# Tuning a minibinder against ribosomal protein uL23

The target is large ribosomal subunit protein uL23: MNQERVFKVLLGPHVSEKATVLAEKKGQFVFKVATDATKLEIKKAVEGLFNVKVENVSTVNVLGKTKRTARGLGKRNDWKKAIVSLQPGQDLDFSSSAE

The starting minibinder is: SMERLIERFDELISLIFANPEIPTKEVERYMRKIAKLAEEEGVPVANILYILVYFTLYFARNGLGSKEKFKRMFRNLVEKFEKVKAANQ

Modelled complex:
């Protein structure tokens, strides 16, 4: 995968009360990702950037909400949610393969 | 230079590991300052910076990882970005 694409796939963390609980209790991390990102691209980006092994990636497309504005209806951008599971016992050593 | 950026990030990581229960809003204020510095230094990786900092919070709160590991991970990310930027120019 192109290294430039890696920086474009992951748009940021998805922060919510549910996402925090998933990370703390199940090692499942929720990201905002590019809408055209595939599960394989997401897996490779996370593994490459953070030096972890990913067990599973699930994705959900999130439709932008319509909101009322002074000029009528506005719509927020669509985005894709990725739920990334690390392999069990994976959070022990970020430096094991680092130089 | 990258040295100031790295030093500011190192300070934030140290703060988080010293106080894993620090309110997320306080970390976000610090993150915004670092992200602005990164933009000024030509390293606009705010989205990745935010992800890394949230990882740091989650791992520190669970007694996992170390500040040295997360500090090294940020340096590696910056180096990867610089290589991509140089290749595109």
């Amino acid at each position: 995968m192109n290294q430039e694409r890696v920086f474009k796939v992951l748009l940021g963390p998805h922060v919510s009360e549910k996402a925090t609980v998933l990370a703390e209790k199940k090692g499942q991390f929720v990201f905002k990702v590019a809408t055209d990102a595939t599960k394989l691209e997401i897996k490779k980006a996370v593994e490459g950037l953070f030096n972890v092994k990913v067990e599973n990636v699930s994705t959900v497309n999130v439709l932008g909400k319509t909101k009322r504005t002074a000029r009528g209806l506005g719509k927020r951008n669509d985005w894709k949610k990725a739920i990334v599971s690390l392999q069990p016992g994976q959070d022990l050593d970020f430096s094991s393969s680092a130089e | 230079s990258m040295e100031r950026l790295i030093e500011r990030f190192d300070e934030l990581i140290s703060l988080i590991f010293a106080n894993p229960e620090i309110p997320t809003k306080e970390v976000e204020r610090y993150m915004r300052k670092i992200a602005k510095l990164a933009e000024e230094e030509g390293v606009p990786v705010a989205n990745i910076l935010y992800i890394l900092v949230y990882f740091t919070l989650y791992f520190a709160r669970n007694g996992l990882g170390s500040k040295e590991k997360f500090k090294r991970m940020f340096r590696n990310l910056v180096e990867k970005f610089e290589k991509v930027k140089a290749a595109n120019q």

Every structure and outcome here comes from computational prediction, with nothing measured in an assay.

## Helix 4 and the target's first helix

Is the binder mutation K80T affinity-enhancing, affinity-reducing or neutral? Neutral, by prediction. Lys80 lies against target Phe7 and hydrogen-bonds to the backbone of target Gly48. Threonine loses that bond but keeps Phe7 and adds target Gln3, so the bond seems dispensable here. The starting design remains the parent sequence, the best so far, on which the next step builds.

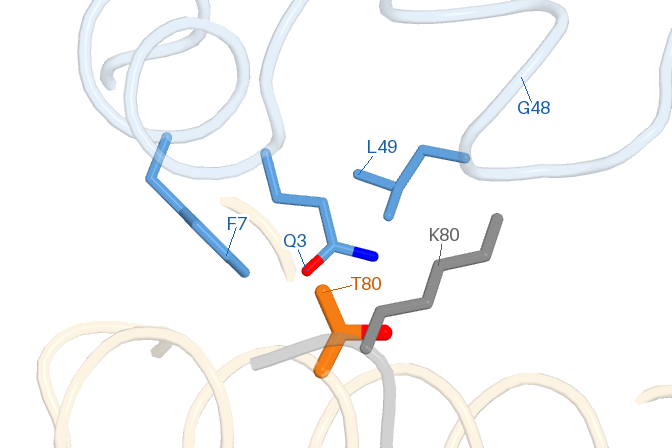
K80T beside target Gln3, Phe7 and Gly48, with the old side chain gray, the new one orange and target residues blue. Here and below, any dashes link polar atoms that lie close in one sampled model; the discussion ignores those that don't recur across predictions.

Is N88Y likely to hurt the interaction? No, predicted binding stays about the same. Binder Asn88 hydrogen-bonds to target Glu4, while tyrosine rests against that residue instead, apparently an even trade. Asn88 stays.

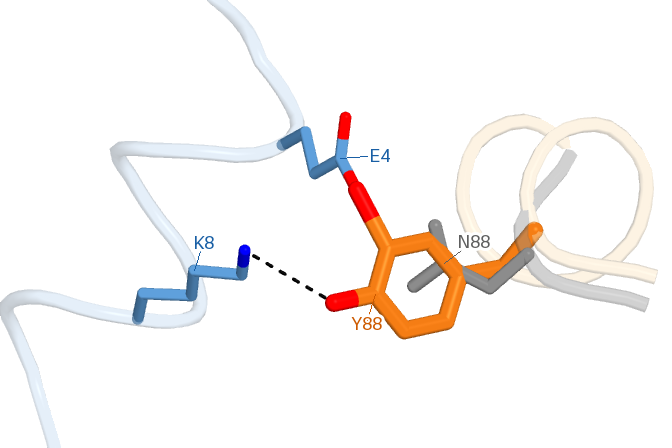
N88Y near target Glu4 and Lys8, with the old binder laid onto the new pose.

## Helix 3 and the hydrophobic center

Does L52Y/V84T damage the interface? Yes, predicted binding suffers. Binder Leu52 only grazes target Phe50, while Val84 sits against target Gln3, Glu4 and Phe7. The variant cannot be placed reliably, so its contacts are unknown. Extra bulk at 52 or extra polarity at 84 could be responsible, and neither mutation is kept.

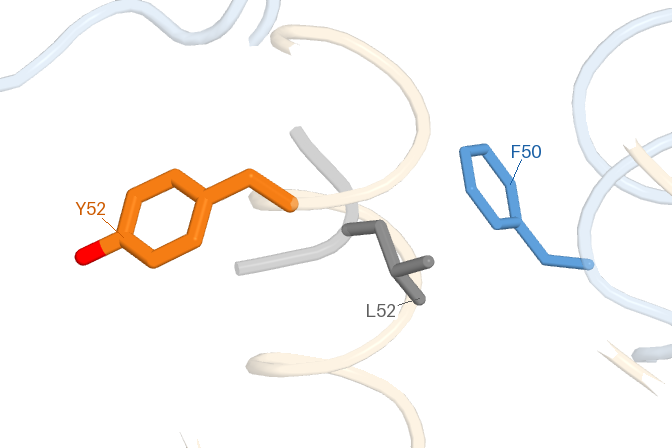
L52Y beside target Phe50, with the variant laid onto the parent's pose.

How would binding shift with I51Q/F55A? It is predicted to weaken. Binder Ile51 touches target Leu10, Gly12, Pro13, Phe31 and Phe50, and Phe55 meets target Phe29, Phe31 and Phe50. No trustworthy arrangement emerges for the variant. A polar glutamine and a tiny alanine plausibly cover this oily surface poorly, though their effects cannot be separated. Both are dropped.

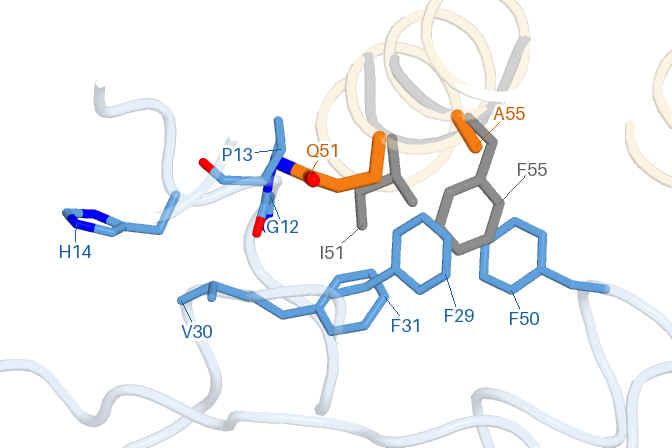
I51Q/F55A laid onto the parent's pose, near target Pro13, Phe29, Phe31 and Phe50.

## Helix 4 and the target's tail

Is M73V harmful or helpful? Helpful, the prediction says. Like methionine, binder Val73 contacts target Phe50 and Phe94. Elsewhere, binder Phe55 gains target Leu86, Tyr54 gains target Phe29, and Thr24 hydrogen-bonds to target Glu24, while Tyr58 leaves target Ala23. The compact side chain may let neighboring surfaces settle together. This variant becomes the parent sequence.

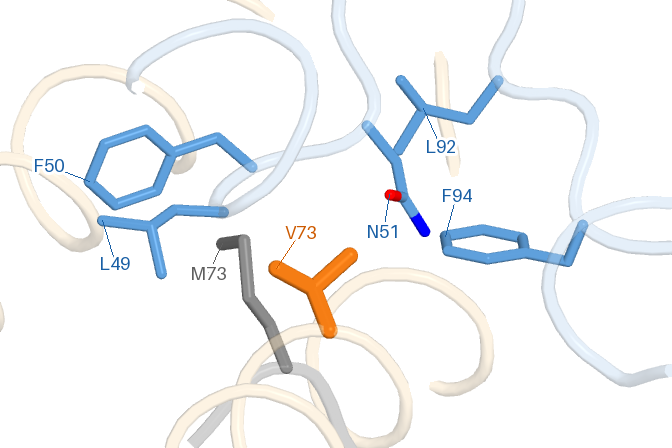
M73V among target Phe50, Asn51, Leu92 and Phe94.

Is K69E a gain or a loss for binding? A large predicted loss. Binder Lys69 forms a salt bridge with target Asp91 and leans on target Leu92 and Phe94. The variant's placement is uncertain, but glutamate would presumably turn attraction to this acidic tail into repulsion. Lys69 stays.

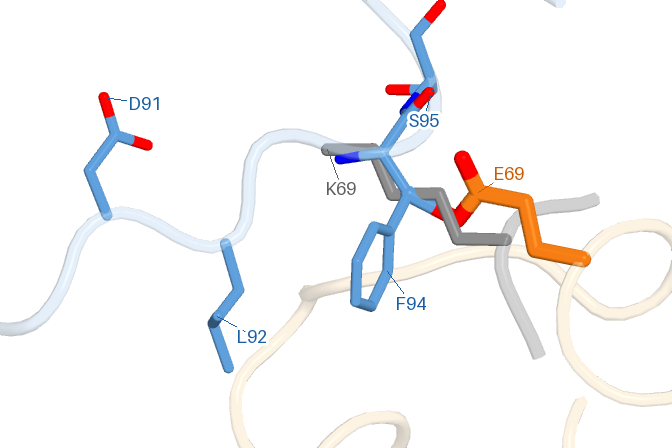
K69E near target Asp91, Leu92 and Phe94.

## Around the target's Phe29

Does F55R/R72K enhance affinity, reduce it or leave it alone? It sharply reduces predicted affinity. Binder Phe55 nestles among target Phe29, Phe31, Val46, Phe50 and Leu86, while Arg72 touches target Phe94. The variant yields no dependable complex. Burying a charge at 55 is the likelier culprit, but this step does not isolate it. Neither mutation carries forward.

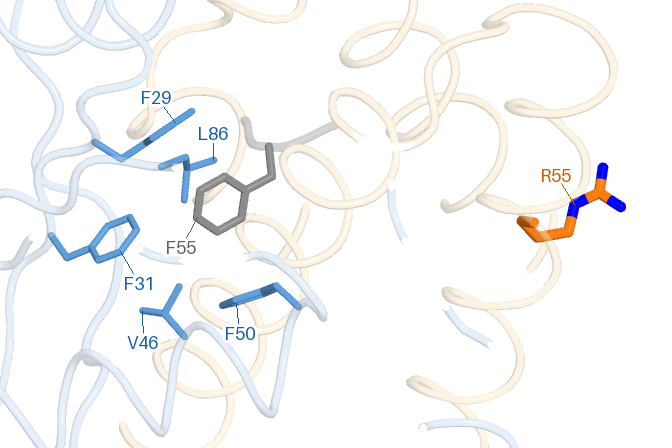
F55R laid onto the parent's pose, among target Phe29, Phe31, Val46, Phe50 and Leu86.

Is Y58K likely to hurt the interaction? Yes, badly, according to the prediction. Binder Tyr58 covers target Gly27, Phe29 and Leu86. Lysine keeps only Phe29 of these and reaches target Glu24. Binder Thr24 also loses its hydrogen bond, and Ile48 slips off target Phe7 and Phe50, suggesting that the flat ring helps seat the whole helix. Tyr58 stays.

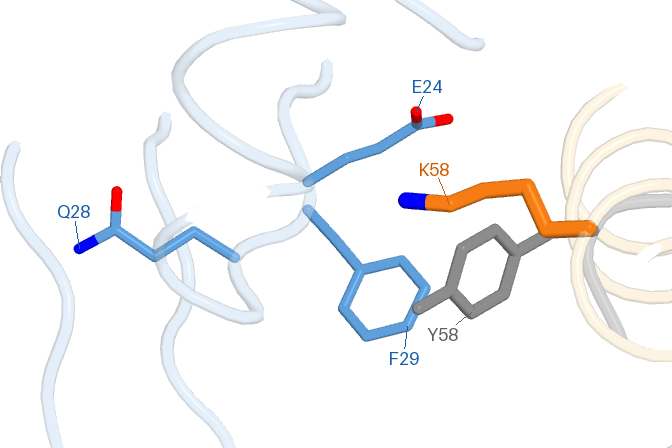
Y58K near target Glu24 and Phe29, with the old binder laid onto the new pose.

## From the target's Phe7 to its Phe94

Does V45L/K83E damage the interface? No, it is expected to benefit binding. In a binder loop, Leu45 touches target Phe7 as valine did, while binder position 83 makes no lasting target contact either way. Binder Leu77 gains target Phe50. Leucine may cover Phe7 more fully, but the credit belongs to the pair, and both join the parent sequence.

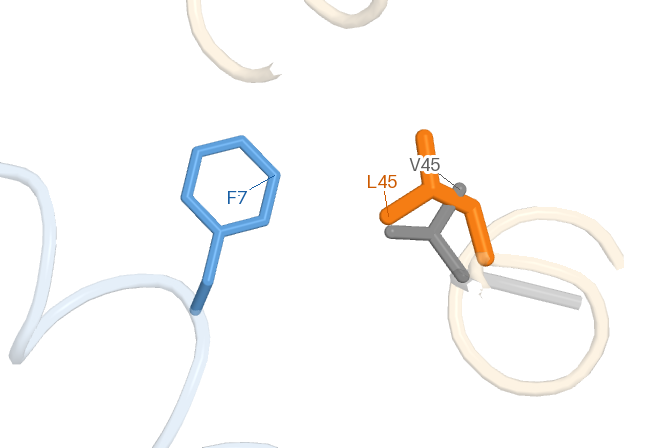
V45L beside target Phe7.

How would binding shift with V73L? It weakens in the model. Binder Val73 now contacts target Phe50, Asn51 and Phe94. Leucine lets go of Phe94, although binder Leu77 picks up target Leu49. Both side chains are hydrophobic, so shape probably matters here. Val73 stays.

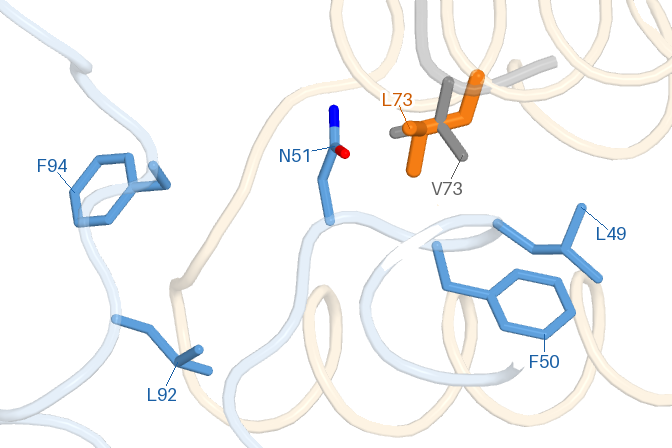
V73L among target Leu49, Phe50, Asn51 and Phe94.

Is K80R harmful or helpful? Neither, as modelled. Arginine preserves lysine's charge, its contact with target Phe7 and its bond to the target's Gly48 backbone. It also reaches target Gln3, and binder Asn47 gains a hydrogen bond to the target's Leu10 backbone, without evident benefit. Lys80 stays.

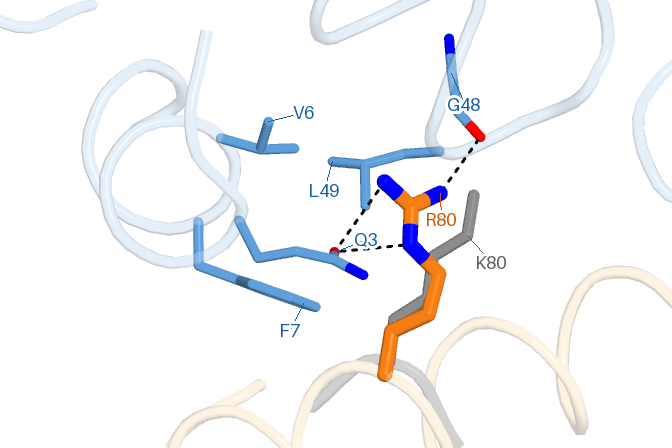
K80R beside target Gln3, Phe7 and Gly48.

Is V73T a gain or a loss? A heavy loss in computed binding. Binder Thr73 retains target Phe50 but gives up Asn51 and Phe94, and binder Arg72 loses Phe94 too. Threonine is nearly valine's shape, which points to its hydroxyl being unwelcome between the target's aromatic rings. The parent sequence is unchanged.

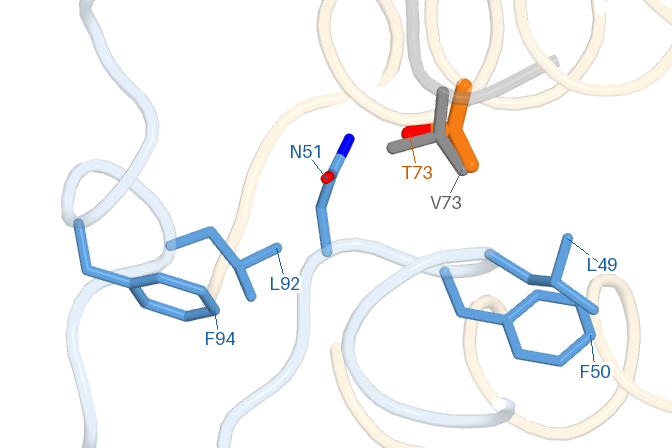
V73T among target Phe50, Asn51 and Phe94.

Is K80E affinity-enhancing, affinity-reducing or neutral? Strongly affinity-reducing, by prediction. Binder Lys80 meets target Phe7 and Gly48, whereas the variant has no reliable placement. Since uncharged threonine is tolerated in the starting design, the trouble probably lies in adding negative charge, perhaps near the target's Gly48 carbonyl. The mutation is dropped.

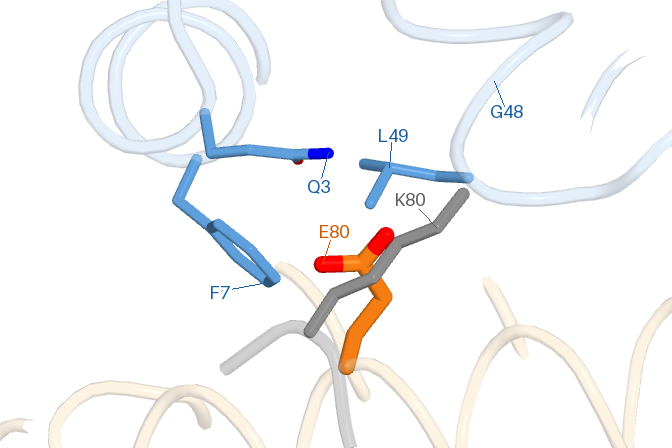
K80E laid onto the parent's pose, near target Gln3, Phe7 and Gly48.

Is K69L likely to hurt the interaction? Yes, modelled binding declines. Leucine touches target Leu92 but forfeits lysine's salt bridge to target Asp91 and its contact with Phe94. Together with the larger penalty for glutamate, this suggests that the positive charge matters. Lys69 stays.

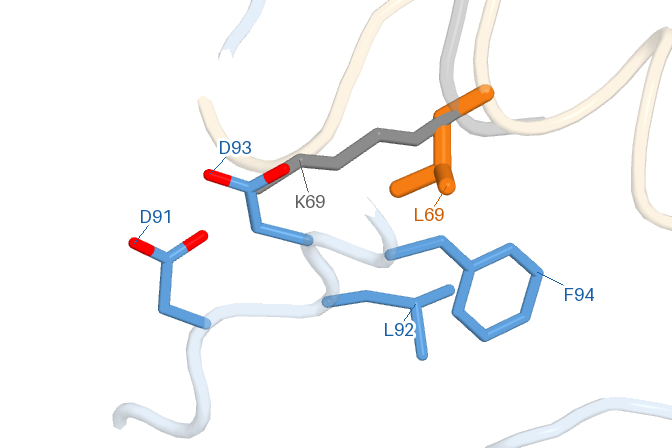
K69L beside target Asp91, Leu92, Asp93 and Phe94.

## The start of helix 3 and its loop

Does Y50W damage the interface? No, predicted binding improves. Both rings rest on target Pro13, and the broader tryptophan may offer proline a better stacking surface. Binder Tyr54 gains target Val15, while Ile48 loses target Phe7 and Leu77 loses target Phe50. Trp50 enters the parent sequence.

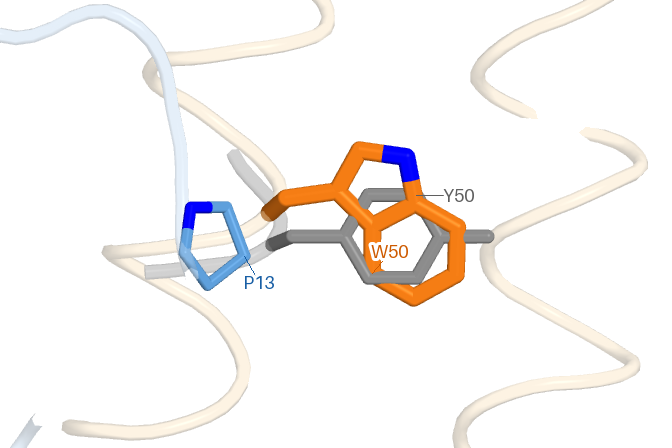
Y50W against target Pro13.

How would binding shift with E28K/L45I? It is predicted to weaken greatly. Neither residue at binder position 28 holds a steady target contact, and Ile45 touches target Phe7 as leucine does. Binder Val73 loses target Asn51, yet Gly65 and Lys69 gain hydrogen bonds to the target's tail. These contacts do not explain so large a drop. Neither mutation is kept.

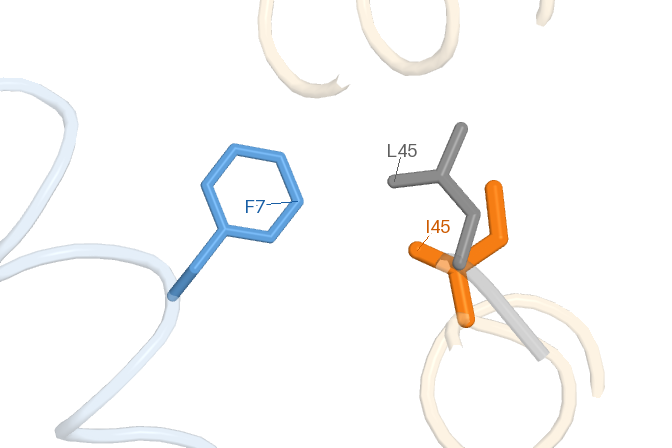
L45I beside target Phe7.

## The whole interface

The best design carries V45L/Y50W/M73V/K83E and is predicted to bind far better than the start: SMERLIERFDELISLIFANPEIPTKEVERYMRKIAKLAEEEGVPLANILWILVYFTLYFARNGLGSKEKFKRVFRNLVEKFEEVKAANQ

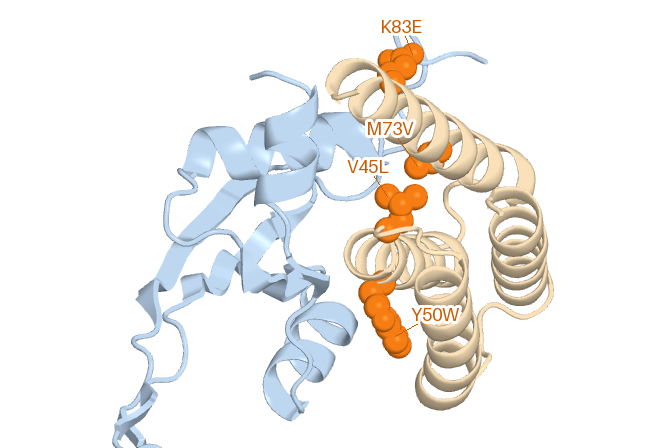
The final complex, with the target pale blue, the binder pale orange and side chains that differ from the start as orange spheres.

The predictions favor a hydrophobic face on binder helix 3. Ile51 and Phe55, changed only in paired mutations, cover the patch around target Phe31 and Phe50. Beside them, tyrosine at 58 suits target Phe29 far better than lysine, and tryptophan at 50 is preferred over tyrosine against target Pro13. Leu45, favored together with Glu83, meets target Phe7.

On helix 4, they favor a compact, nonpolar valine at 73 between target Phe50 and Phe94, and a positive residue at 69 facing target Asp91. Binder position 80 accepts lysine, arginine or threonine, and 88 accepts asparagine or tyrosine. They argue against polar or charged residues in the hydrophobic center, longer or hydroxyl-bearing side chains at 73, and negative charge at 69 or 80.